Side-chain swaps in a minibinder against phosphate acyltransferase

The target is phosphate acyltransferase from Bacteroidota.

Target sequence: MNLALDMMGGDFAPLEAVKGLQLYLQHNNATVYCIGDEQQVRALLSEYNLPEEKTVVIHAAEIIGYNENPTKALKEKPDSSISKGFQLLASGKVDAFLSAGNTGAMLVGAMFFLKPIEGVSRPTIASVIPKIGGDTALLLDVGLNVDCKAQHLDQFAVLGSIYSSSVLGISNPRVGLLNVGEEEGKGNTLCKETYPLLKDNSRINFIGNVEGRDIFNAGADVTVCDGYTGNVVLKLGESMYDIAKSRDMHNDEFIRRFAYENYGGTPILGVSKPVIIGHGISNDVAFCNMLLLAQKMIETDVCGTIKTAFRRTGTSAS

Starting binder: MTLKDYILEYIERQGDDYQPYGLWDFLRSEEFEELEEKFGDDINAFLSAYDDAYDEFEERKRRR

Structure prediction before any mutation:
Amino acid sequence: MNLALDMMGGDFAPLEAVKGLQLYLQHNNATVYCIGDEQQVRALLSEYNLPEEKTVVIHAAEIIGYNENPTKALKEKPDSSISKGFQLLASGKVDAFLSAGNTGAMLVGAMFFLKPIEGVSRPTIASVIPKIGGDTALLLDVGLNVDCKAQHLDQFAVLGSIYSSSVLGISNPRVGLLNVGEEEGKGNTLCKETYPLLKDNSRINFIGNVEGRDIFNAGADVTVCDGYTGNVVLKLGESMYDIAKSRDMHNDEFIRRFAYENYGGTPILGVSKPVIIGHGISNDVAFCNMLLLAQKMIETDVCGTIKTAFRRTGTSAS
Amino acid sequence: MTLKDYILEYIERQGDDYQPYGLWDFLRSEEFEELEEKFGDDINAFLSAYDDAYDEFEERKRRR
């Protein structure tokens, strides 16, 4: 198992990436391709006594900054750590690519460099959210697809259902459509058009509409929405954790589950290989959990399961 | 001509069996590069225009 890690992505790189890699390699056997400034990376790998047989350094002369336009930067900086990561992934040298760098470059790079899963119209990004009672749930799309068609949400439901069962271990996951009311016929045009598609979709366990108040309750295991709405919900949840932390209330058993580092990063679903996007403030724990997530996605072969689910006898899946 | 109109012409050239996942081939095409130079590099604008172009392509097919 070979993992590519962008060592230069994130506010605290490369130090926190090296520390996270050290935590990961204490109990795991993957070979990690450490992409970044060779001098800095080698110095830190040596200082933290990382095993040379499990760490392959790949020099990247450039970095895509957070404020750079993703498409332009990928074209103009082929020697950037993100570009090199996607080159390694696309060539088959590594099995997954992880970065806490420019999110747009990670999303655009995945679309430009990776072989698509046939039948998937759009990739989506999914976030794990805590549920009262100790379980986790999935929210998708959380920012890739700002505007969606009903067919996109129908596919996101299938992608989310497969991820929830294969990676999160939730048998026959309950799928909800995020809406302003529970009754059939509620919501905007997108919700009204999506509802009958999900209701008729035999590949999911559709339970109807889910309201915002239900996202953290024992309702749906997978909540589907457009990326604009999903991003707003996700950021609101993150803000609630920040408020609790500022008031010294974040040690509550439920509230601390909102801490981003527990989940590592957000996977892109619908691409042929695991791509994981980390938060810009990623610490060592977050990087460790990103590596563990990538390993889990490879071990479960979730991308292969998605590919099989969208492959049919030459007919389009809806 | 709008961005949507150019993308619709691209889709129509691919044939009547064109599928929405053809997006991946479009994003790698010379046509995408040319349009990016003409209309800018806002990927969300391209994705939105692609969706609207595909919807019109399907509507034109139904009317034939």
């Amino acid at each position: 198992m070979n993992l590519a890690l962008d060592m230069m992505g994130g506010d605290f790189a490369p130090l926190e990436a090296v520390k996270g890699l050290q935590l990961y390699l204490q109990h795991n056997n993957a070979t990690v391709y450490c992409i970044g400034d060779e001098q800095q990376v080698r110095a830190l790998l040596s200082e933290y006594n990382l095993p040379e047989e499990k760490t392959v350094v790949i020099h990247a002369a450039e970095i895509i900054g957070y404020n750079e336009n993703p498409t332009k930067a990928l074209k103009e900086k082929p020697d950037s750590s993100i570009s090199k990561g996607f080159q390694l992934l696309a060539s088959g040298k590594v099995d997954a690519f992880l970065s806490a760098g420019n999110t747009g470059a990670m999303l655009v790079g995945a679309m430009f460099f990776l072989k698509p899963i046939e039948g998937v119209s759009r990739p989506t990004i999914a976030s794990v959210i805590p549920k009262i009672g100790g379980d986790t749930a999935l929210l998708l799309d959380v920012g890739l697809n700002v505007d969606c068609k009903a067919q996109h949400l129908d596919q996101f439901a299938v992608l989310g259902s497969i991820y929830s069962s294969s990676v999160l271990g939730i048998s026959n996951p309950r799928v909800g459509l995020l809406n302003v009311g529970e009754e059939e016929g509620k919501g905007n045009t997108l919700c009204k058009e999506t509802y009958p598609l999900l209701k008729d979709n035999s590949r999911i366990n559709f339970i109807g509409n889910v309201e915002g108040r239900d996202i953290f309750n024992a309702g749906a295991d997978v909540t589907v929405c457009d990326g604009y709405t999903g991003n707003v919900v996700l950021k609101l949840g993150e803000s609630m954790y920040d408020i609790a932390k500022s008031r010294d209330m974040h040690n509550d058993e439920f509230i601390r589950r909102f801490a981003y580092e527990n989940y590592g990063g957000t996977p892109i679903l619908g691409v042929s290989k695991p791509v994981i996007i980390g938060h810009g403030i990623s610490n060592d724990v977050a990087f460790c959990n990103m590596l563990l997530l990538a390993q889990k996605m490879i071990e479960t072969d979730v991308c292969g399961t998605i590919k099989t689910a969208f492959r049919r006898t030459g007919t389009s899946a809806s | 001509m709008t961005l949507k109109d150019y993308i619709l012409e691209y889709i129509e050239r691919q044939g009547d069996d064109y599928q929405p996942y053809g997006l991946w081939d479009f994003l790698r095409s010379e046509e995408f590069e040319e349009l990016e130079e003409k209309f800018g590099d806002d990927i969300n604008a391209f994705l939105s225009a692609y969706d609207d172009a595909y919807d019109e392509f399907e509507e034109r097919k139904r009317r034939r």

All structures and binding effects here come from computation rather than measurement.

Is L23A/R28N/D55F beneficial, detrimental or neutral? Detrimental, by prediction, so the starting binder remains the incumbent. The swaps remove binder Arg28, which hydrogen-bonds to the backbone of target Phe112 and Leu114, and binder Asp55, which forms a salt bridge with target Lys149. Binder Leu23 only grazes the target. The new design cannot be placed reliably, and no single swap can be blamed.

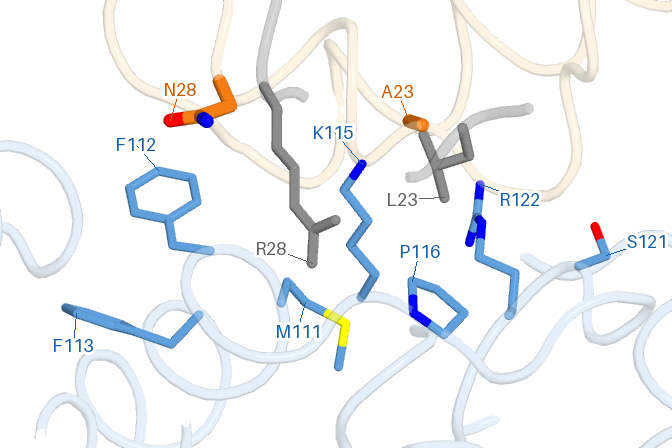
R28N and L23A near target Phe112, Ser121 and Arg122, with old side chains gray, new ones orange and target residues blue. Throughout, dashed lines are the polar contacts of just the one model drawn; some don't hold up in repeat predictions, and the text doesn't count them.

Does F32V/D51E improve the fit to the target? No, predicted binding worsens, and the incumbent stays. Binder Phe32 in helix 3 rests against target Phe112, while binder Asp51 in helix 4 pairs with target Arg122. Valine offers less surface and glutamate moves the charge outward, either of which might hurt, but the new arrangement is uncertain.

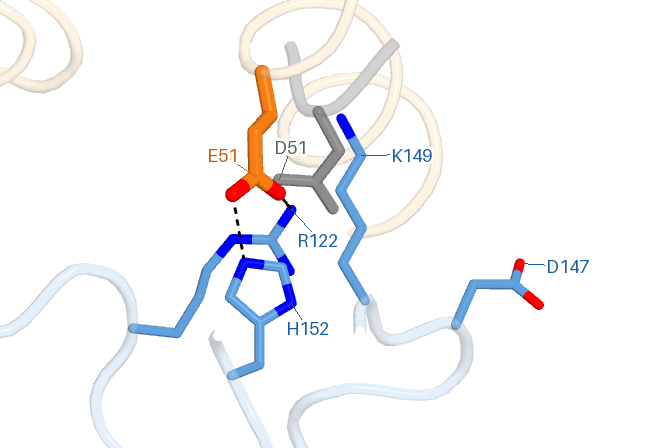
D51E beside target Arg122, Lys149 and His152.

Does E33Q/N44H/D51N make the binder bind better? No, it is expected to bind worse and is dropped. Binder Glu33 and Asn44 make only glancing contact, so neutralizing binder Asp51 opposite the positive target Arg122 is a plausible cost. No dependable model of the complex confirms this.

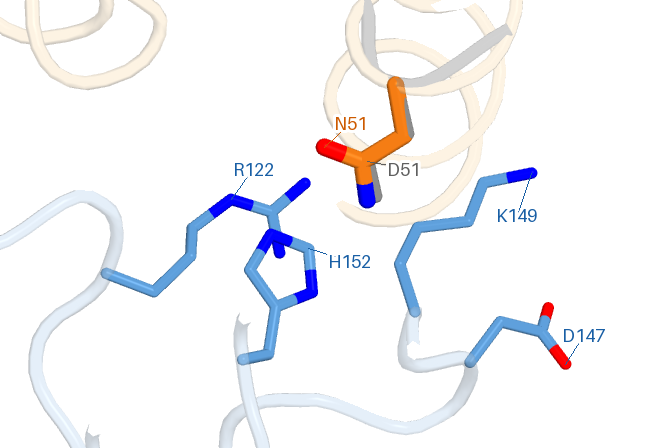
D51N laid onto the earlier design's pose, near target Arg122 and Lys149.

Does E36D help, harm or change nothing? It helps predicted binding, and this design becomes the incumbent. Binder Glu36 in helix 3 lies against target Thr71 and forms a salt bridge with target Lys75, whereas the shorter aspartate only brushes Thr71. Elsewhere, binder Asn44 settles against target Val146. The local contacts do not explain the gain, though the binder may sit a little differently.

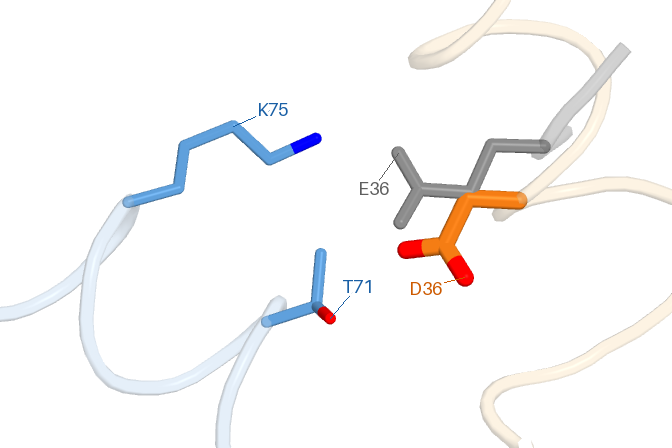
E36D with target Thr71 and Lys75.

Does E33F/N44S improve complementarity? No, computed binding is about the same, and neither swap is kept. Binder Phe33 meets target Thr71 and Lys75, where glutamate hardly reached. Binder Ser44 keeps the contact with target Val146 and adds a hydrogen bond to the backbone of target Leu144. Other contacts also form, but binder Tyr21 and Leu27 lose packing, which may cancel the gains.

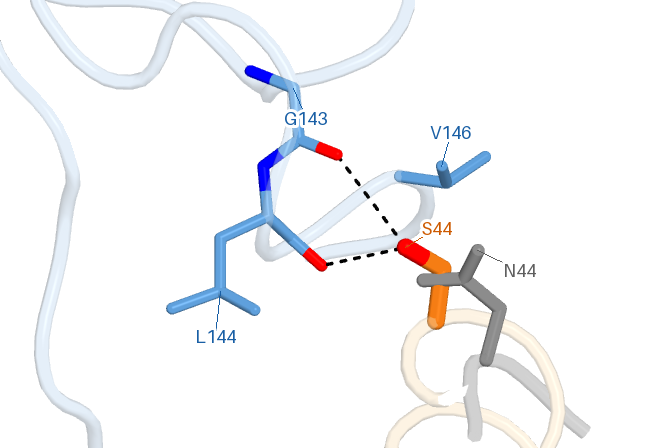
N44S beside target Gly143, Leu144 and Val146.

Does L23M/L27I/F32I give a tighter binder? No, modelled binding falls, and the incumbent holds. Its Leu23 touches target Arg122, its Leu27 target Met111 and Phe112, and its Phe32 target Thr71 and Phe112. All the replacements are hydrophobic, which suggests that shape matters too, although their placement is unresolved.

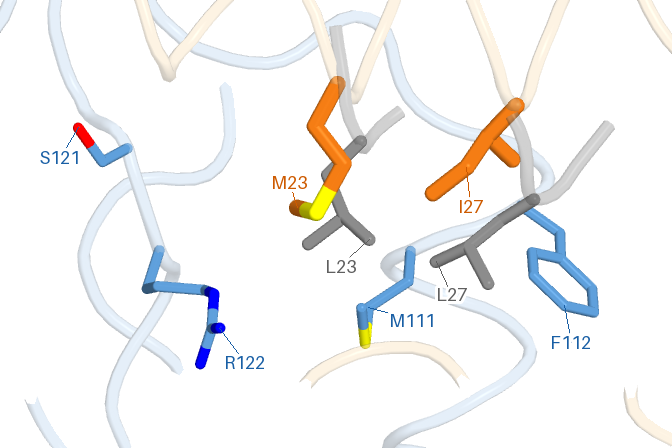
L27I and L23M near target Met111, Phe112 and Arg122.

Is Y21E/E33D/N44D a gain, a loss or a draw? A predicted gain, and all three swaps carry forward. In helix 2, binder Glu21 gives up tyrosine's hydrogen bond to target Glu118 but keeps its packing, bonds to the backbone of target Gly119 and forms a salt bridge with target Arg312. Binder Asp33 now pairs with target Lys75, and binder Asp44 stays against target Val146. Binder Gln19 and Pro20 also engage target Arg312 and Ser121, respectively. Matching acids to basic residues probably helps, but the credit cannot be divided.

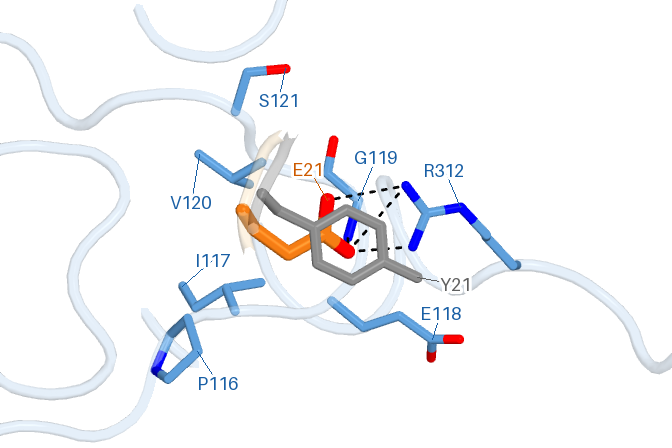
Y21E among target Glu118, Gly119, Ser121 and Arg312.

Does D36R/D44V/D51K improve the interface? No, predicted binding is far worse, and the design is set aside. In the incumbent, Asp36 now pairs with target Lys75, Asp51 pairs with target Arg122, and Asp44 touches target Val146. Putting positive charges opposite those basic residues likely causes repulsion, though no trustworthy pose emerges.

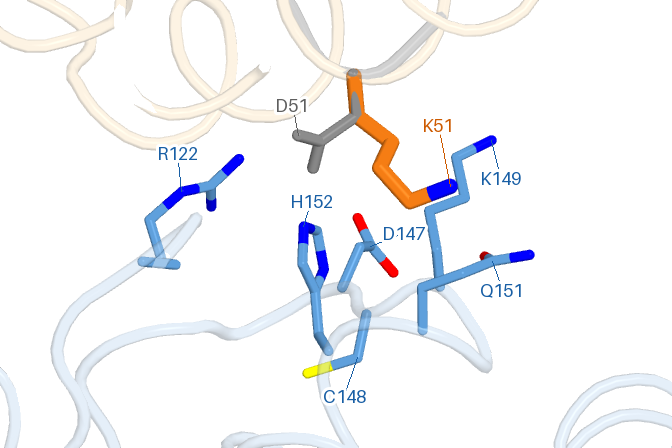
D51K overlaid on the earlier design's pose, near target Arg122, Lys149 and His152.

Does binding go up with E21D/R28Y/D41E? No, it drops sharply in the prediction, leaving the incumbent in place. A shorter binder Asp21 may miss target Arg312, and tyrosine may not reproduce binder Arg28's hydrogen bonds to the backbone of target Met111 and Leu114. Binder Asp41, in a loop against target Asn69, is also lengthened. With the docking uncertain, the cause stays open.

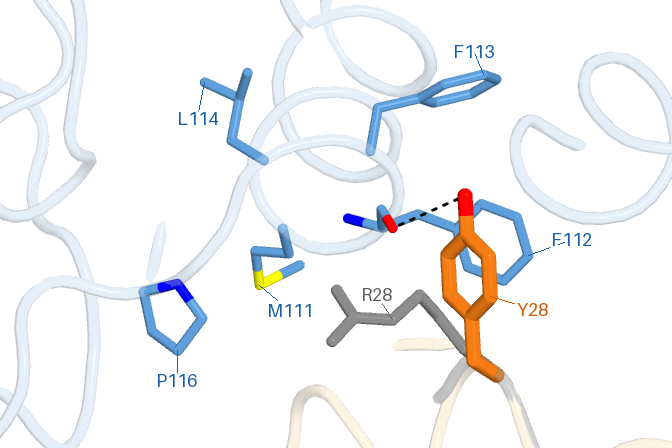
R28Y beside target Met111, Phe112 and Leu114.

Is F32R/D42E/I43M beneficial, detrimental or neutral? Strongly detrimental, as computed, so nothing is kept. Binder Phe32 leans on target Thr71 and binder Ile43 on target Val108, while binder Asp42 scarcely meets target Asn69. Charging one hydrophobic side chain and reshaping another could spoil the packing, but there is no reliable structure to check.

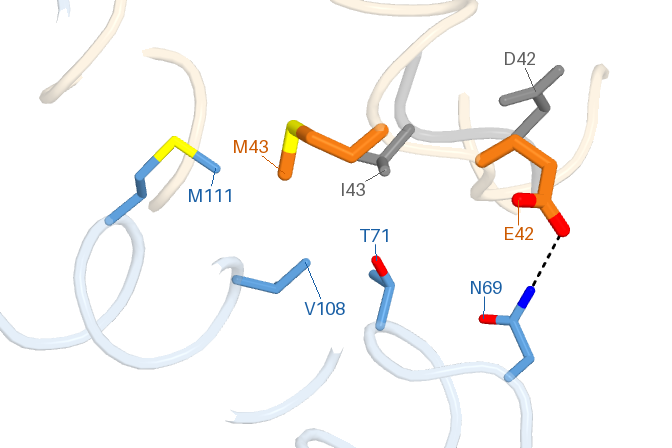
I43M and D42E near target Asn69, Thr71 and Val108.

Does L23I alone improve complementarity? No, predicted binding worsens, and leucine stays. Either side chain in helix 2 contacts target Arg122. With isoleucine, however, binder Gln19 lets go of target Arg312, and binder Glu21 replaces Pro20 against target Ser121. Branching close to the backbone may shift the start of this helix unfavorably in this particular sequence.

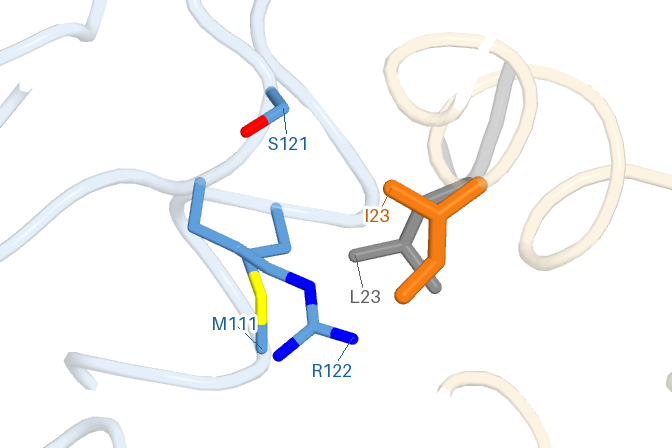
L23I with target Met111, Ser121 and Arg122.

Does W24S/E30P/D36E make the binder bind better? Yes, expected binding rises, making this the incumbent. Binder Trp24 spreads over a largely hydrophobic target patch that includes Met111, Pro116 and Val271. The small serine instead hydrogen-bonds to the backbone of target Met111 and Leu114, while binder Arg28 loses its bond to the latter and binder Glu21 reaches target Pro116. The restored binder Glu36 keeps the salt bridge to target Lys75 and adds a hydrogen bond to target Thr71. Binder Pro30, like the glutamate before it, has no lasting contact. Less bulk may let helix 2 sit closer, but no swap is tested alone.

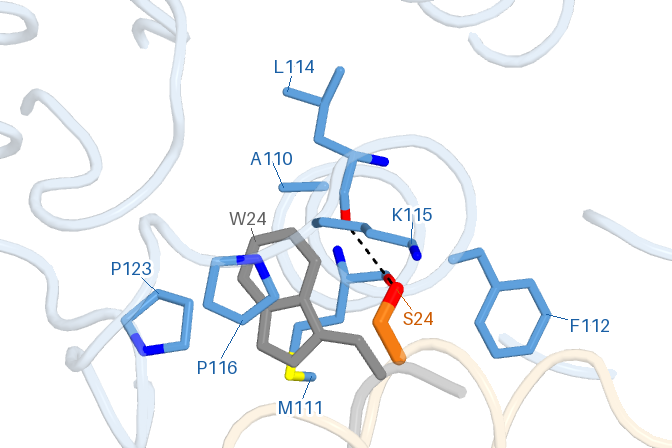
W24S among target Met111, Leu114, Lys115 and Pro116.

Does P20S/E21K help, harm or change nothing? It greatly harms predicted binding and is discarded. Binder Lys21 loses glutamate's salt bridge to target Arg312 and its hydrogen bond to target Gly119, while binder Ser20 only skims target Ser121, where proline packed. Binder Gln19 also leaves target Arg312, and binder Glu36 loses its bridge to target Lys75. Charge reversal at position 21 is a likely cause, though losing proline may contribute.

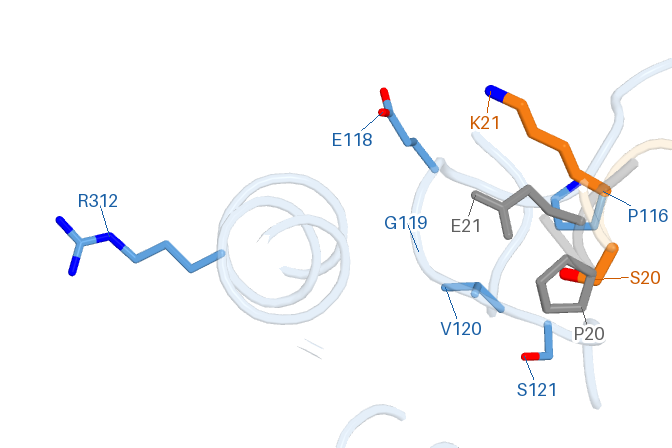
E21K and P20S near target Gly119, Ser121 and Arg312.

Does E36R/D41T/I43H improve the fit? No, modelled binding is much worse, and the incumbent stands. Arginine replaces an acid paired with target Lys75, threonine alters the binder loop at target Asn69, and polar histidine replaces an isoleucine lying against target Thr71 and Val108. Repulsion and poorer packing are both plausible, but the design finds no convincing position on the target.

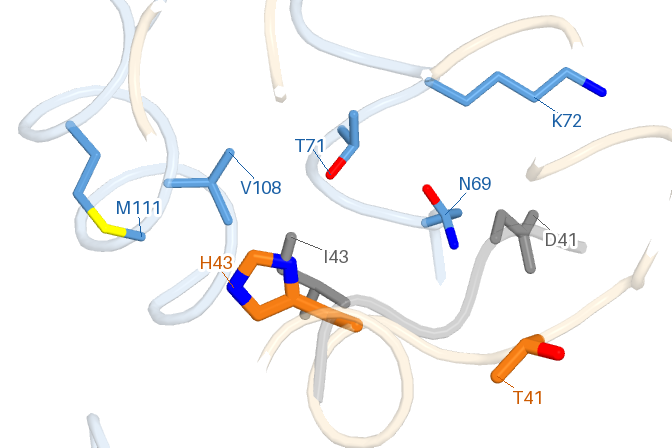
I43H and D41T beside target Asn69, Thr71 and Val108.

Does E9A/L23I give a tighter binder? Yes, predicted binding goes up, and both swaps are kept. Binder position 9 in helix 1 has no steady contact either way, while binder Ile23 now lies against target Pro116, in place of leucine's contact with target Arg122. L23I alone was unfavorable earlier, so the intervening loss of binder Trp24 may have opened room for it. An indirect benefit from E9A is also possible.

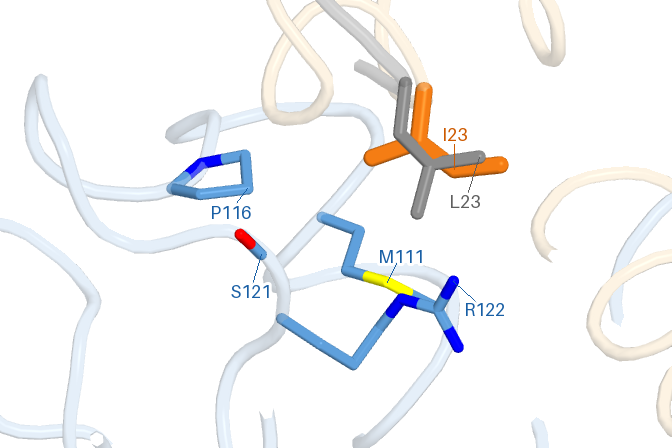
L23I with target Met111, Pro116 and Arg122.

This design is the best overall and is predicted to bind far better than the start. It carries E9A/Y21E/L23I/W24S/E30P/E33D/N44D, with position 36 back at glutamate.

Final binder: MTLKDYILAYIERQGDDYQPEGISDFLRSPEFDELEEKFGDDIDAFLSAYDDAYDEFEERKRRR

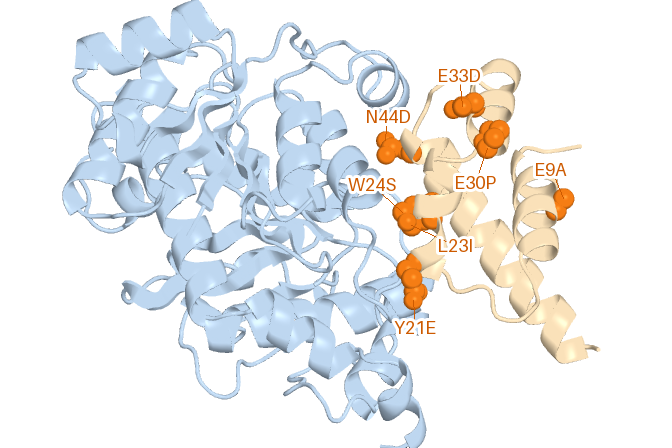
The final complex, with the target pale blue, the binder pale orange and side chains that differ from the start as orange spheres.

What does this target want from a binder? The predictions favor acids facing its basic residues: binder Glu21 at target Arg312, Asp25 at target Lys115, Asp33 at target Lys75, Asp51 at target Arg122, and Asp52 and Asp55 at target Lys149. They also favor an acid at binder position 36 and retain binder Asp41 against target Asn69. Hydrophobic packing comes from binder Ile23, Leu27 and Phe32, on target Pro116, Met111 and Thr71 respectively, with a small serine at binder position 24 and Arg28 against target Phe112.

The clearest thing to avoid is positive charge at binder positions 21, 36 and 51, which always accompanies a large predicted loss. Designs that replace binder Arg28, Phe32, Asp41, Ile43 or Asp51 also fare worse. Those swaps all come in combinations, so the predictions favor keeping these residues without proving each one essential.